User: The target is a YCII-related domain-containing protein from Variovorax, possibly a single domain of it, and the binder is a nanobody.

Target sequence: MPIALDCRYRPGGARDRLPIRAVHLDYMIANQARVLHGGPSLVDGELVGMYLLLATDDPAQADDFLAGEPYARAGLFAEVRRTLFTGYLPEPREGFLQELRREASRAVAAPD

Starting nanobody: ELQLVESGGGLVQAGGSLTVSCAASGFTSGIRTMGWSRQAPGKERELVAAIFRSGVTFYADTVKGRFTISRDNAKNTLYLQMNSLKPEDTAMYYCAAYDSPSDTDDEDAKFYWGQGTQVTVSG

Backbone model:
């Protein structure tokens, strides 16, 4: 169950990443195996942050990743929200959503 | 005219200390992100330290704990205090300013570079 990191730039943070963008990219290249998916977050075409799904459910490993991450080290983020992510899509196994759907229907129909 | 002029380089023995300075002129008044990079012969230029508009500092791992970046906004001067110098620190040290001349927008931000100052650390 991966930890999602939703990192949002402080005012001026998107611009301030440019002097250290090469160092940040080197970090991401060296640590690719620790990241399932990642990329910039945009709102209306403007860069507002970065979003990462880490290949770990251990908060200590997420903290370790952030401690070495150049944008985080430079204090560019106003907020870093960590959440556990459970992937329902694509389905982890055949019939997974159908099973959950049936369970949900039984819960509604179960009288006392 | 936008200019960055480094000074204070020289020859120093391993374990010694040195301060390099960067005088900025022609930039608009105000606080800006600035930094130091270095280039040794046969190597790519690498970031050494940065100080952001916010005052937050960033250091390359190879110099963390030994180097201190600071600035004097009244003098428009950037400093790099280098302690515990090693032969591996031998390089041309370049000052950079990351700013627009008008300081209005960041999509066309440019780096302005100085000519560099040589630091040579002998064993």
């Amino acid at each position: 169950m991966p930890i999602a990191l939703d990192c949002r730039y402080r005012p001026g943070g998107a611009r301030d990443r440019l002097p250290i963008r090469a160092v940040h990219l080197d970090y991401m290249i060296a640590n690719q195996a620790r990241v399932l998916h990642g990329g910039p977050s945009l709102v209306d075409g403007e860069l507002v942050g970065m979003y990462l799904l880490l290949a770990t459910d251990d908060p200590a490993q997420a903290d370790d990743f952030l401690a070495g991450e150049p944008y985080a080290r430079a204090g560019l983020f106003a907020e870093v929200r960590r959440t556990l992510f459970t992937g329902y899509l694509p389905e982890p196994r055949e019939g997974f959503l159908q099973e959950l759907r049936r369970e949900a229907s039984r819960a509604v129909a179960a009288p006392d | 005219e936008l200019q960055l002029v480094e000074s204070g380089g020289g020859l120093v023995q391993a374990g010694g200390s040195l301060t390099v300075s960067c005088a900025a002129s022609g930039f608009t008044s105000g606080i800006r992100t600035m930094g130091w990079s270095r280039q040794a012969p046969g190597k790519e230029r690498e970031l050494v330290a940065a100080i952001f508009r916010s005052g937050v500092t960033f250091y390359a791992d190879t110099v963390k704990g030994r180097f201190t970046i600071s600035r004097d906004n009244a003098k428009n001067t950037l400093y790099l205090q280098m302690n515990s110098l090693k032969p591996e620190d031998t390089a041309m040290y370049y000052c950079a300013a990351y700013d627009s001349p008008s300081d209005t927008d960041d999509e066309d931000a440019k780096f302005y570079w100085g000519q560099g100052t040589q630091v040579t650390v002998s064993g």

Where does the nanobody sit?

Expert: Every structure and binding outcome here is predicted by computation, with no experimental measurement behind it. Numbering runs sequentially along each chain, not by an antibody scheme.

The site is mostly helical. Target L18, P19, I20, V23, P70 and A74 offer a nonpolar surface, accompanied by charged R15, D16, D26 and R73 and a loop from R10 to G12. The nanobody's CDR2 covers target I20 and A74, while CDR1 and CDR3 meet around target P19. Each candidate is built on the best design so far, the incumbent, and compared with it.

User: What does T57W/Y98W do to the nanobody?

Expert: T57 in CDR2 has no stable contact, while Y98 in CDR3 rests against target R15, L18 and P19. Predicted binding is reduced, and the starting design stays. The candidate cannot be placed reliably on the target. Tryptophan may be too bulky at 98, though either replacement could be responsible.

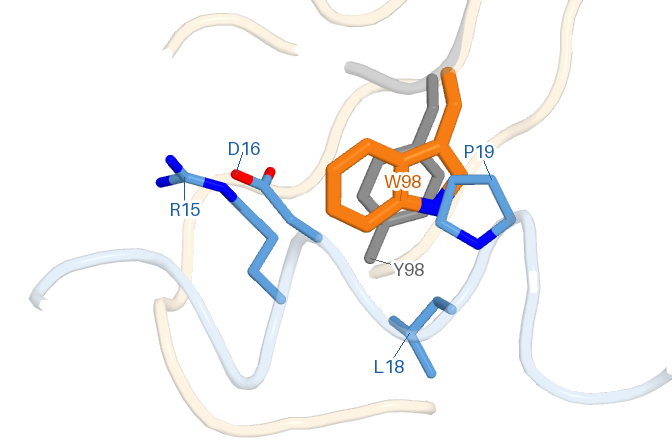
Y98W beside target R15, D16, L18 and P19, with the old side chain gray, the new one orange and target residues blue. Only one of the repeated predictions is pictured each time, with dashes for its possible hydrogen bonds; the discussion ignores those that don't recur across predictions.

User: What about F52N?

Expert: F52 in CDR2 lies against target D16, I20 and A74. This candidate is expected to be a weaker binder and is set aside. No dependable pose emerges, plausibly because a small polar amide cannot cover the nonpolar surface that the ring buries.

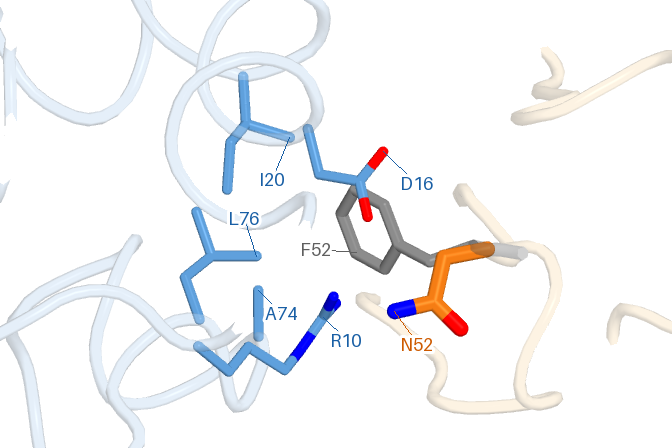
F52N, laid onto the earlier design's pose, with target R10, D16, I20, A74 and L76.

User: And Y98F?

Expert: This removes just the hydroxyl from the ring touching target R15, L18 and P19. Predicted binding is improved, making this the incumbent. F98 keeps all those neighbors. Binder R32 now meets target R15 and hydrogen-bonds to the G12 backbone, though it approaches the like-charged R10, and binder R53 is no longer close to target R15. The patch probably suits a plain ring, which has no hydroxyl to strip of water.

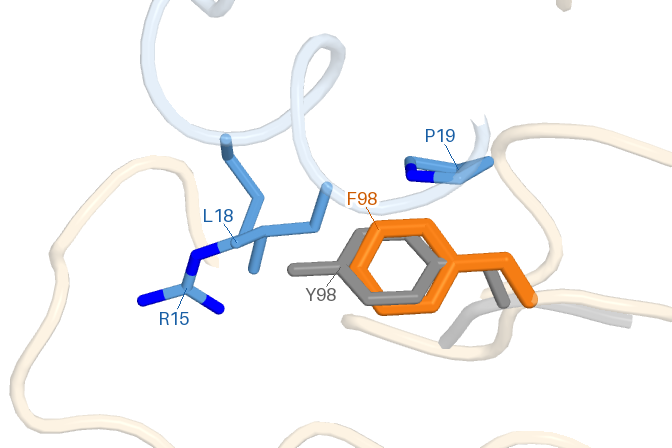
Y98F with target R15, L18 and P19.

User: How does P101E/F111Y fare?

Expert: Both lie in CDR3, where P101 has no lasting contact and F111 leans on target L18 and P19. Predicted binding is reduced, so neither is kept. E101 only grazes target R15, Y111 only grazes L18 and P19, and binder R32 loses its contacts. The added hydroxyl may loosen the ring's fit, but this pair does not isolate it.

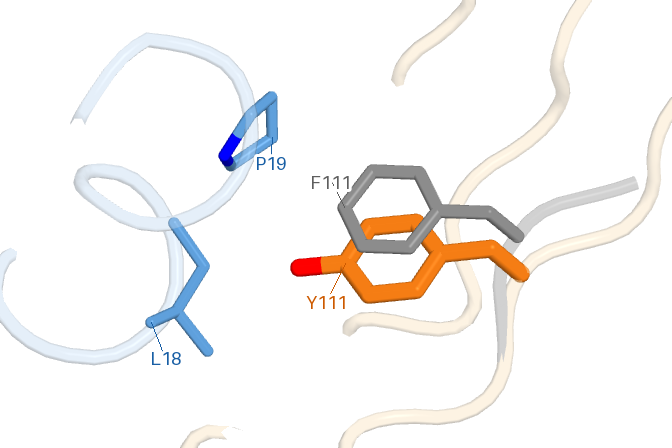
F111Y with target L18 and P19.

User: What happens with F98W/S100K?

Expert: F98 covers target R15, L18 and P19, and nearby S100 touches and hydrogen-bonds to that same arginine. The candidate is expected to be a much weaker binder and is dropped. Its placement is uncertain. A larger ring could crowd the patch, while lysine would put a positive charge beside target R15.

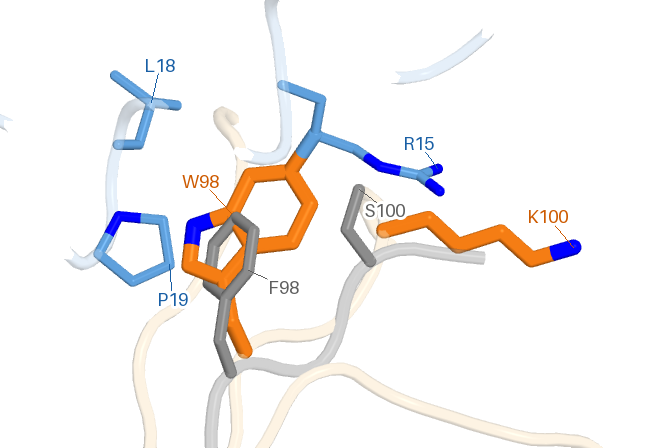
F98W/S100K with target R15, L18 and P19.

User: What about T33N/Y59A?

Expert: T33 in CDR1 touches target P19, and Y59 in CDR2 hydrogen-bonds through its backbone to target R73. Predicted binding is reduced, and the incumbent stands. A59 keeps the backbone bond, while N33 trades the P19 contact for a hydrogen bond to target D16. Binder R32 loses its contacts, and binder R53 again nears target R15. The new bond may not repay the lost packing.

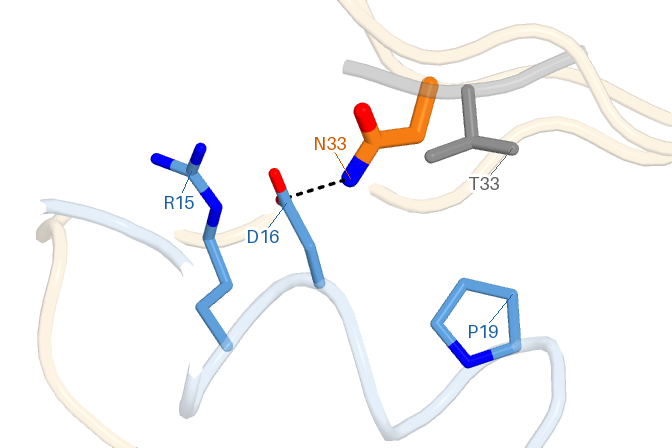
T33N with target R15, D16 and P19.

User: And T57R/E107Y?

Expert: In the incumbent, T57 brushes target R73, and E107 in CDR3 brushes target R15. This is expected to be a weaker binder and is not kept. Neither new side chain finds a steady partner. Binder D103 gains a salt bridge to target R15, but binder R53 approaches that arginine and binder R32 disengages. Making the nanobody more positive probably suits this arginine-rich site poorly.

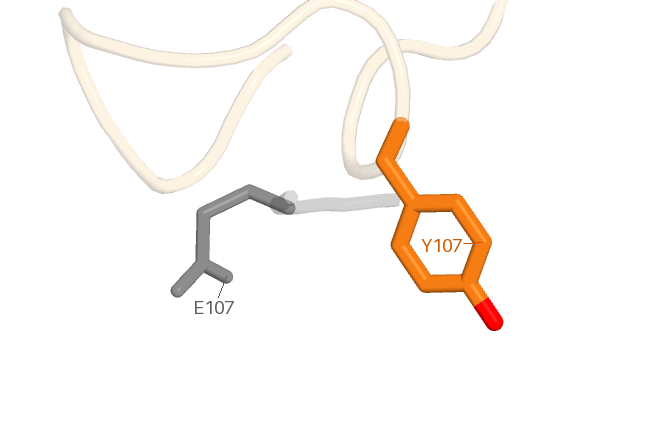
E107Y, with the old binder laid onto the new pose and no target residue near enough to draw.

User: What comes of T104Y/D106S?

Expert: Both CDR3 residues meet target R15, T104 through a backbone hydrogen bond and D106 only faintly. Predicted binding is reduced, so the pair is discarded. Y104 lies against target E46 instead, and S106 has no stable contact. Losing a hydrogen bond and a negative charge near that arginine may be the cost.

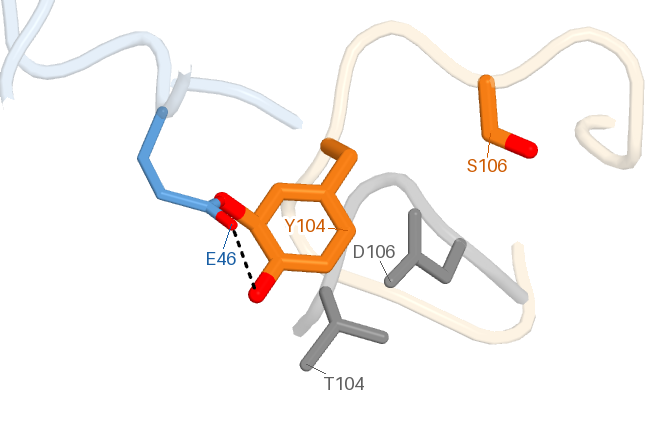
T104Y/D106S with target E46, the old binder laid onto the new pose.

User: How about T33I/V56I?

Expert: T33 sits against target P19, and V56 in CDR2 against target A74. The candidate is expected to be a stronger binder and becomes the incumbent, retaining F98. I33 touches target D16 as well as P19, and I56 shifts to target R73. Backbone hydrogen bonds form from binder T57 to target R73 and from binder D106 to target R15.

Against that, binder R32 loses its bond to target G12, binder L47 leaves target I20, and binder D61 nears the like-charged target D26. Extra nonpolar packing and the new bonds plausibly outweigh these costs, though neither replacement can be credited alone.

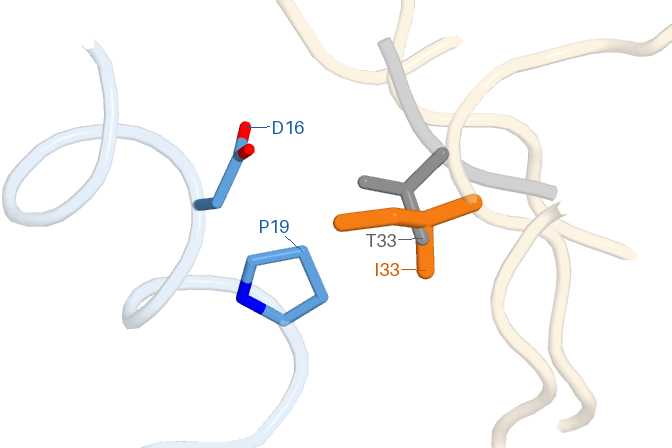
T33I with target D16 and P19.

User: What does F58E/F111E do?

Expert: F58 in CDR2 spans target I20, V23, P70, R73 and A74, while F111 rests on target P19. Predicted binding is greatly reduced, and the incumbent stays. There is no trustworthy pose to inspect. Carboxylates are costly to bury, so they are probably poor substitutes for rings on these largely nonpolar surfaces.

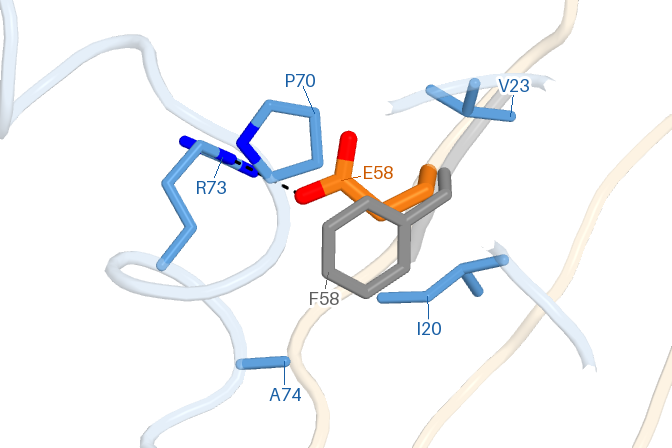
F58E with target I20, V23, P70, R73 and A74.

User: And I56L/T57S?

Expert: Both residues engage target R73, I56 by packing and T57 by a backbone hydrogen bond. This candidate is expected to be a weaker binder and is passed over. L56 moves to target A74, and S57 keeps only a glancing contact with R73. Isoleucine and threonine both branch next to the backbone, which may help hold this stretch in position for the bond.

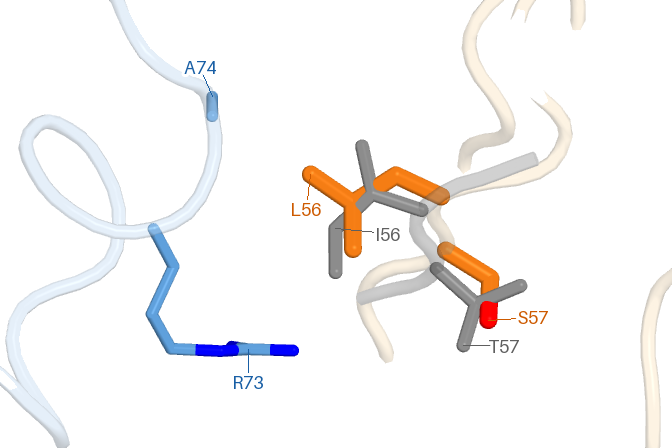
I56L/T57S with target R73 and A74.

User: What about I33V/T104S?

Expert: I33 touches target D16 and P19, while T104 now has no regular partner. Predicted binding is improved, and both replacements join I56 and F98 in the incumbent. V33 keeps only the P19 contact, and S104 stays unengaged. Binder F98 regains target L18, although binder I56 loosens from target R73 and binder D106 loses its backbone bond to target R15. Valine may fit more neatly, but these mixed changes do not clearly explain the gain.

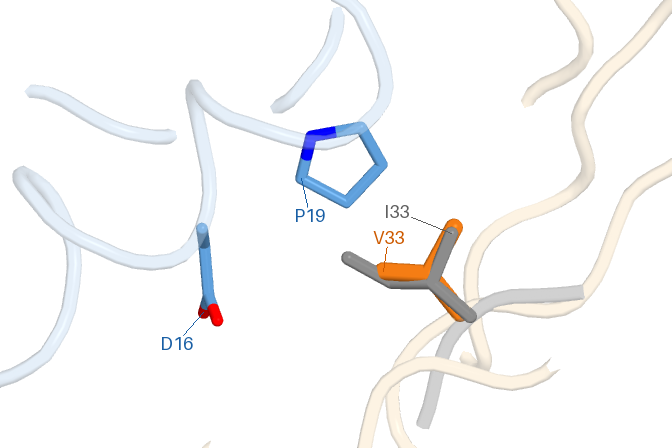
I33V with target D16 and P19.

User: How does F58D/F98Y turn out?

Expert: F58 still covers target I20, V23, P70, R73 and A74, and F98 covers target R15, L18 and P19. The result is expected to be a far weaker binder and is rejected. It has no reliable placement. Tyrosine at 98 is already the less favored ring, and a short, charged aspartate at 58 probably leaves the broad nonpolar patch uncovered.

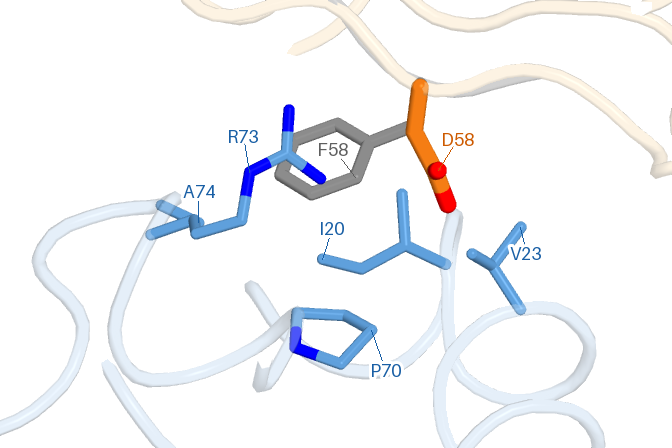
F58D, laid onto the earlier design's pose, with target I20, V23, P70, R73 and A74.

User: What does F111Y do on its own?

Expert: F111 lies against target L18 and P19. Predicted binding is sharply reduced, so phenylalanine stays. Y111 retains only P19. Binder T57 loses its bond to target R73 and binder D106 leaves target G12, while binder R32 and L47 pick up contacts. With the replacement isolated, the likely reading is that the hydroxyl is poorly accommodated and disturbs the wider interface.

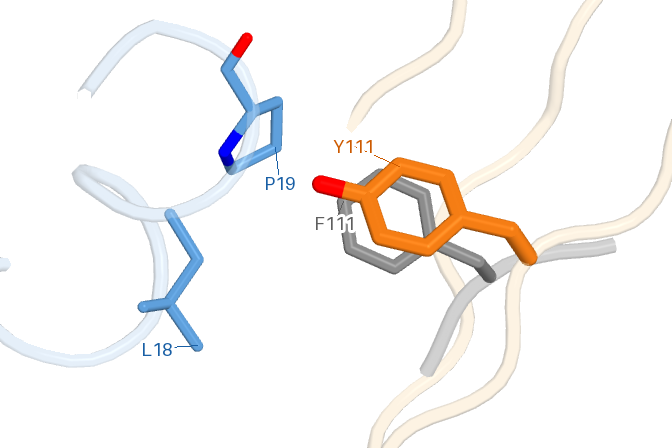
F111Y beside target L18 and P19.

User: And I56V/A109D?

Expert: I56 only skims target R73 and A74, while A109 in CDR3 makes a backbone hydrogen bond to target R15. This is expected to be a much weaker binder, and neither replacement is adopted. V56 settles on target A74 and D109 forms a salt bridge with target R15. Binder R32 and L47 gain contacts, but the links from binder T57 to target R73 and binder D106 to target G12 disappear. The resemblance to F111Y suggests an unfavorable rearrangement that a salt bridge cannot offset.

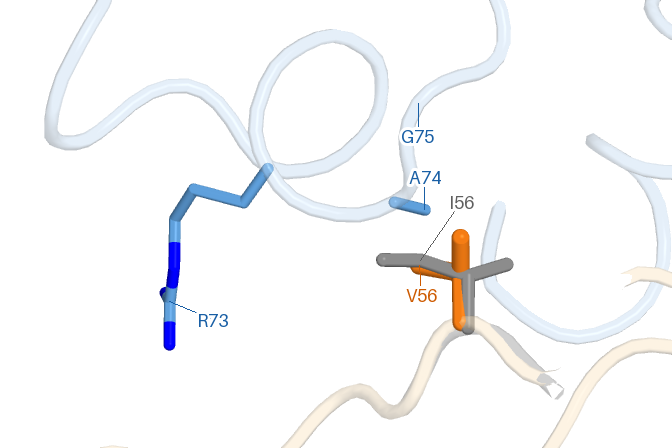
I56V with target R73, A74 and G75, the old binder laid onto the new pose.

User: What about K110S?

Expert: K110 in CDR3 has no persistent contact with the target. Predicted binding is reduced, and lysine is retained. S110 has no such contact either, so the interface offers no explanation.

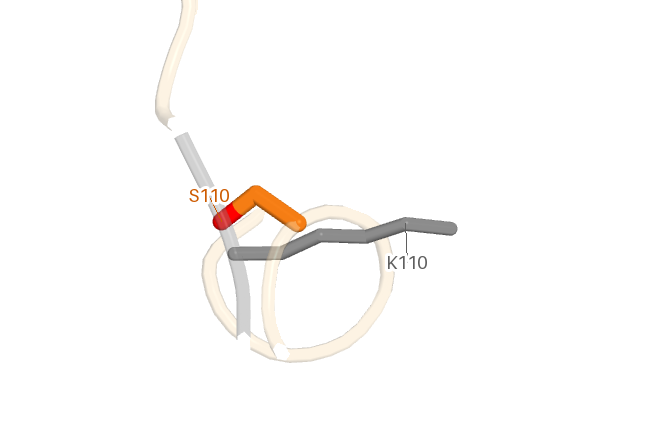
K110S, with no target residue close enough to draw.

User: What happens with V33I/I56E?

Expert: V33 rests on target P19, and I56 lightly touches target R73 and A74. The candidate is expected to be a weaker binder, leaving the incumbent in place. I33 adds target D16, and E56 lies along target R73 and forms a salt bridge with it. Binder D106 swaps target G12 for a salt bridge to R15, but binder R32 nears that arginine, binder A109 loses its bond to it, and binder F111 leaves target L18. Those costs may outweigh the new ion pairs.

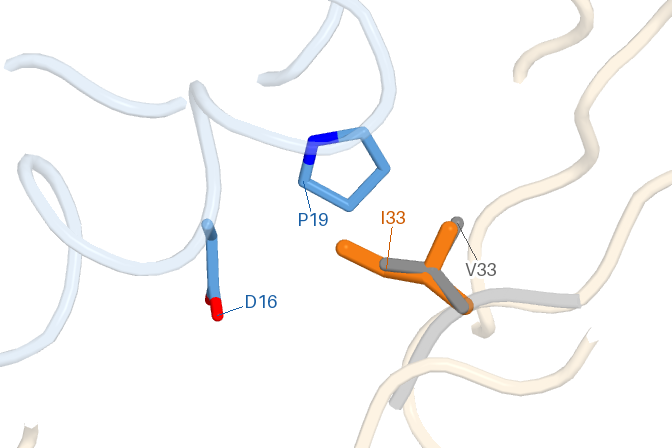
V33I with target D16 and P19.

User: How about F52Q/E107R?

Expert: F52 covers target I20 and A74, and E107 just reaches target G12 and R15. Predicted binding is greatly reduced, so the pair is dropped. No convincing pose is found. Glutamine probably shares asparagine's shortcoming at 52, and the charge reversal at 107 may add repulsion from target R15.

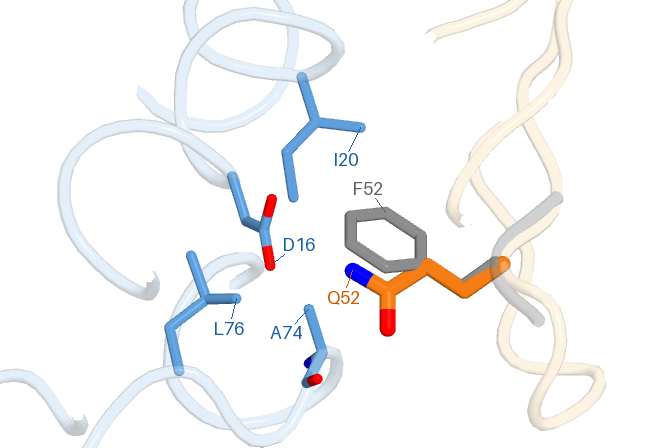
F52Q, laid onto the earlier design's pose, with target D16, I20, A74 and L76.

User: And D106Y?

Expert: D106 sits against target G12. This is expected to be a far weaker binder and is not kept. The pose shifts, leaving Y106 in faint contact with the target's R17, L18 and L47. The binder's own L47 gains target I20 and V23, but the backbone bonds from binder T57 to target R73 and binder A109 to target R15 are lost. A small acidic residue may help seat CDR3 here, which would also fit the candidate containing D106S.

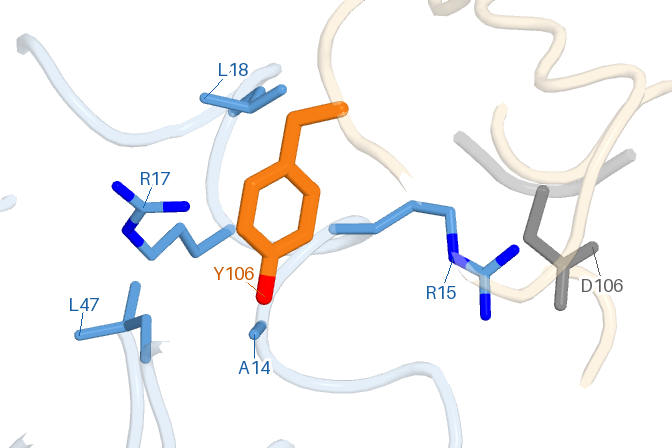
D106Y with target A14, R15, R17, L18 and L47, the old binder laid onto the new pose.

User: Which design is best overall?

Expert: The incumbent carrying T33V/V56I/Y98F/T104S is expected to be a much stronger binder than the starting nanobody, though confidence in its modelled interface is only moderate.

Final nanobody: ELQLVESGGGLVQAGGSLTVSCAASGFTSGIRVMGWSRQAPGKERELVAAIFRSGITFYADTVKGRFTISRDNAKNTLYLQMNSLKPEDTAMYYCAAFDSPSDSDDEDAKFYWGQGTQVTVSG

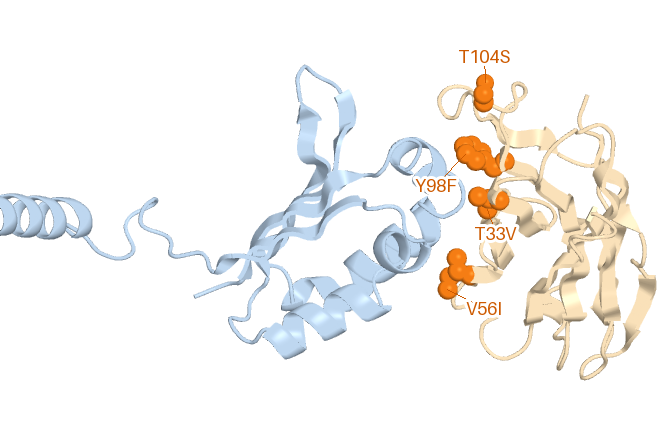
The whole final complex, with the target pale blue, the binder pale orange and the side chains that differ from the start as orange spheres.

User: What does this target want from a binder?

Expert: The predictions favor a core of plain aromatic rings. Binder F52 and F58 cover the surface around target I20 and A74, while binder F98 and F111 cover target L18 and P19. Single replacements support phenylalanine over asparagine at 52 and over tyrosine at 98 and 111. The case for F58 rests on its broad contacts and on paired replacements, and the preference for valine at 33 and isoleucine at 56 also comes only from pairs.

Around that core, the predictions favor backbone hydrogen bonds from binder T57 to target R73 and from binder A109 to target R15, along with aspartate at 106 and, for unclear reasons, lysine at 110. They disfavor polar or charged substitutes for the rings, as well as candidates with tryptophan at 98 or added positive charge near target R15. New salt bridges to the target's arginines do not by themselves signal better predicted binding, so the nonpolar packing and backbone bonds are the features to preserve first.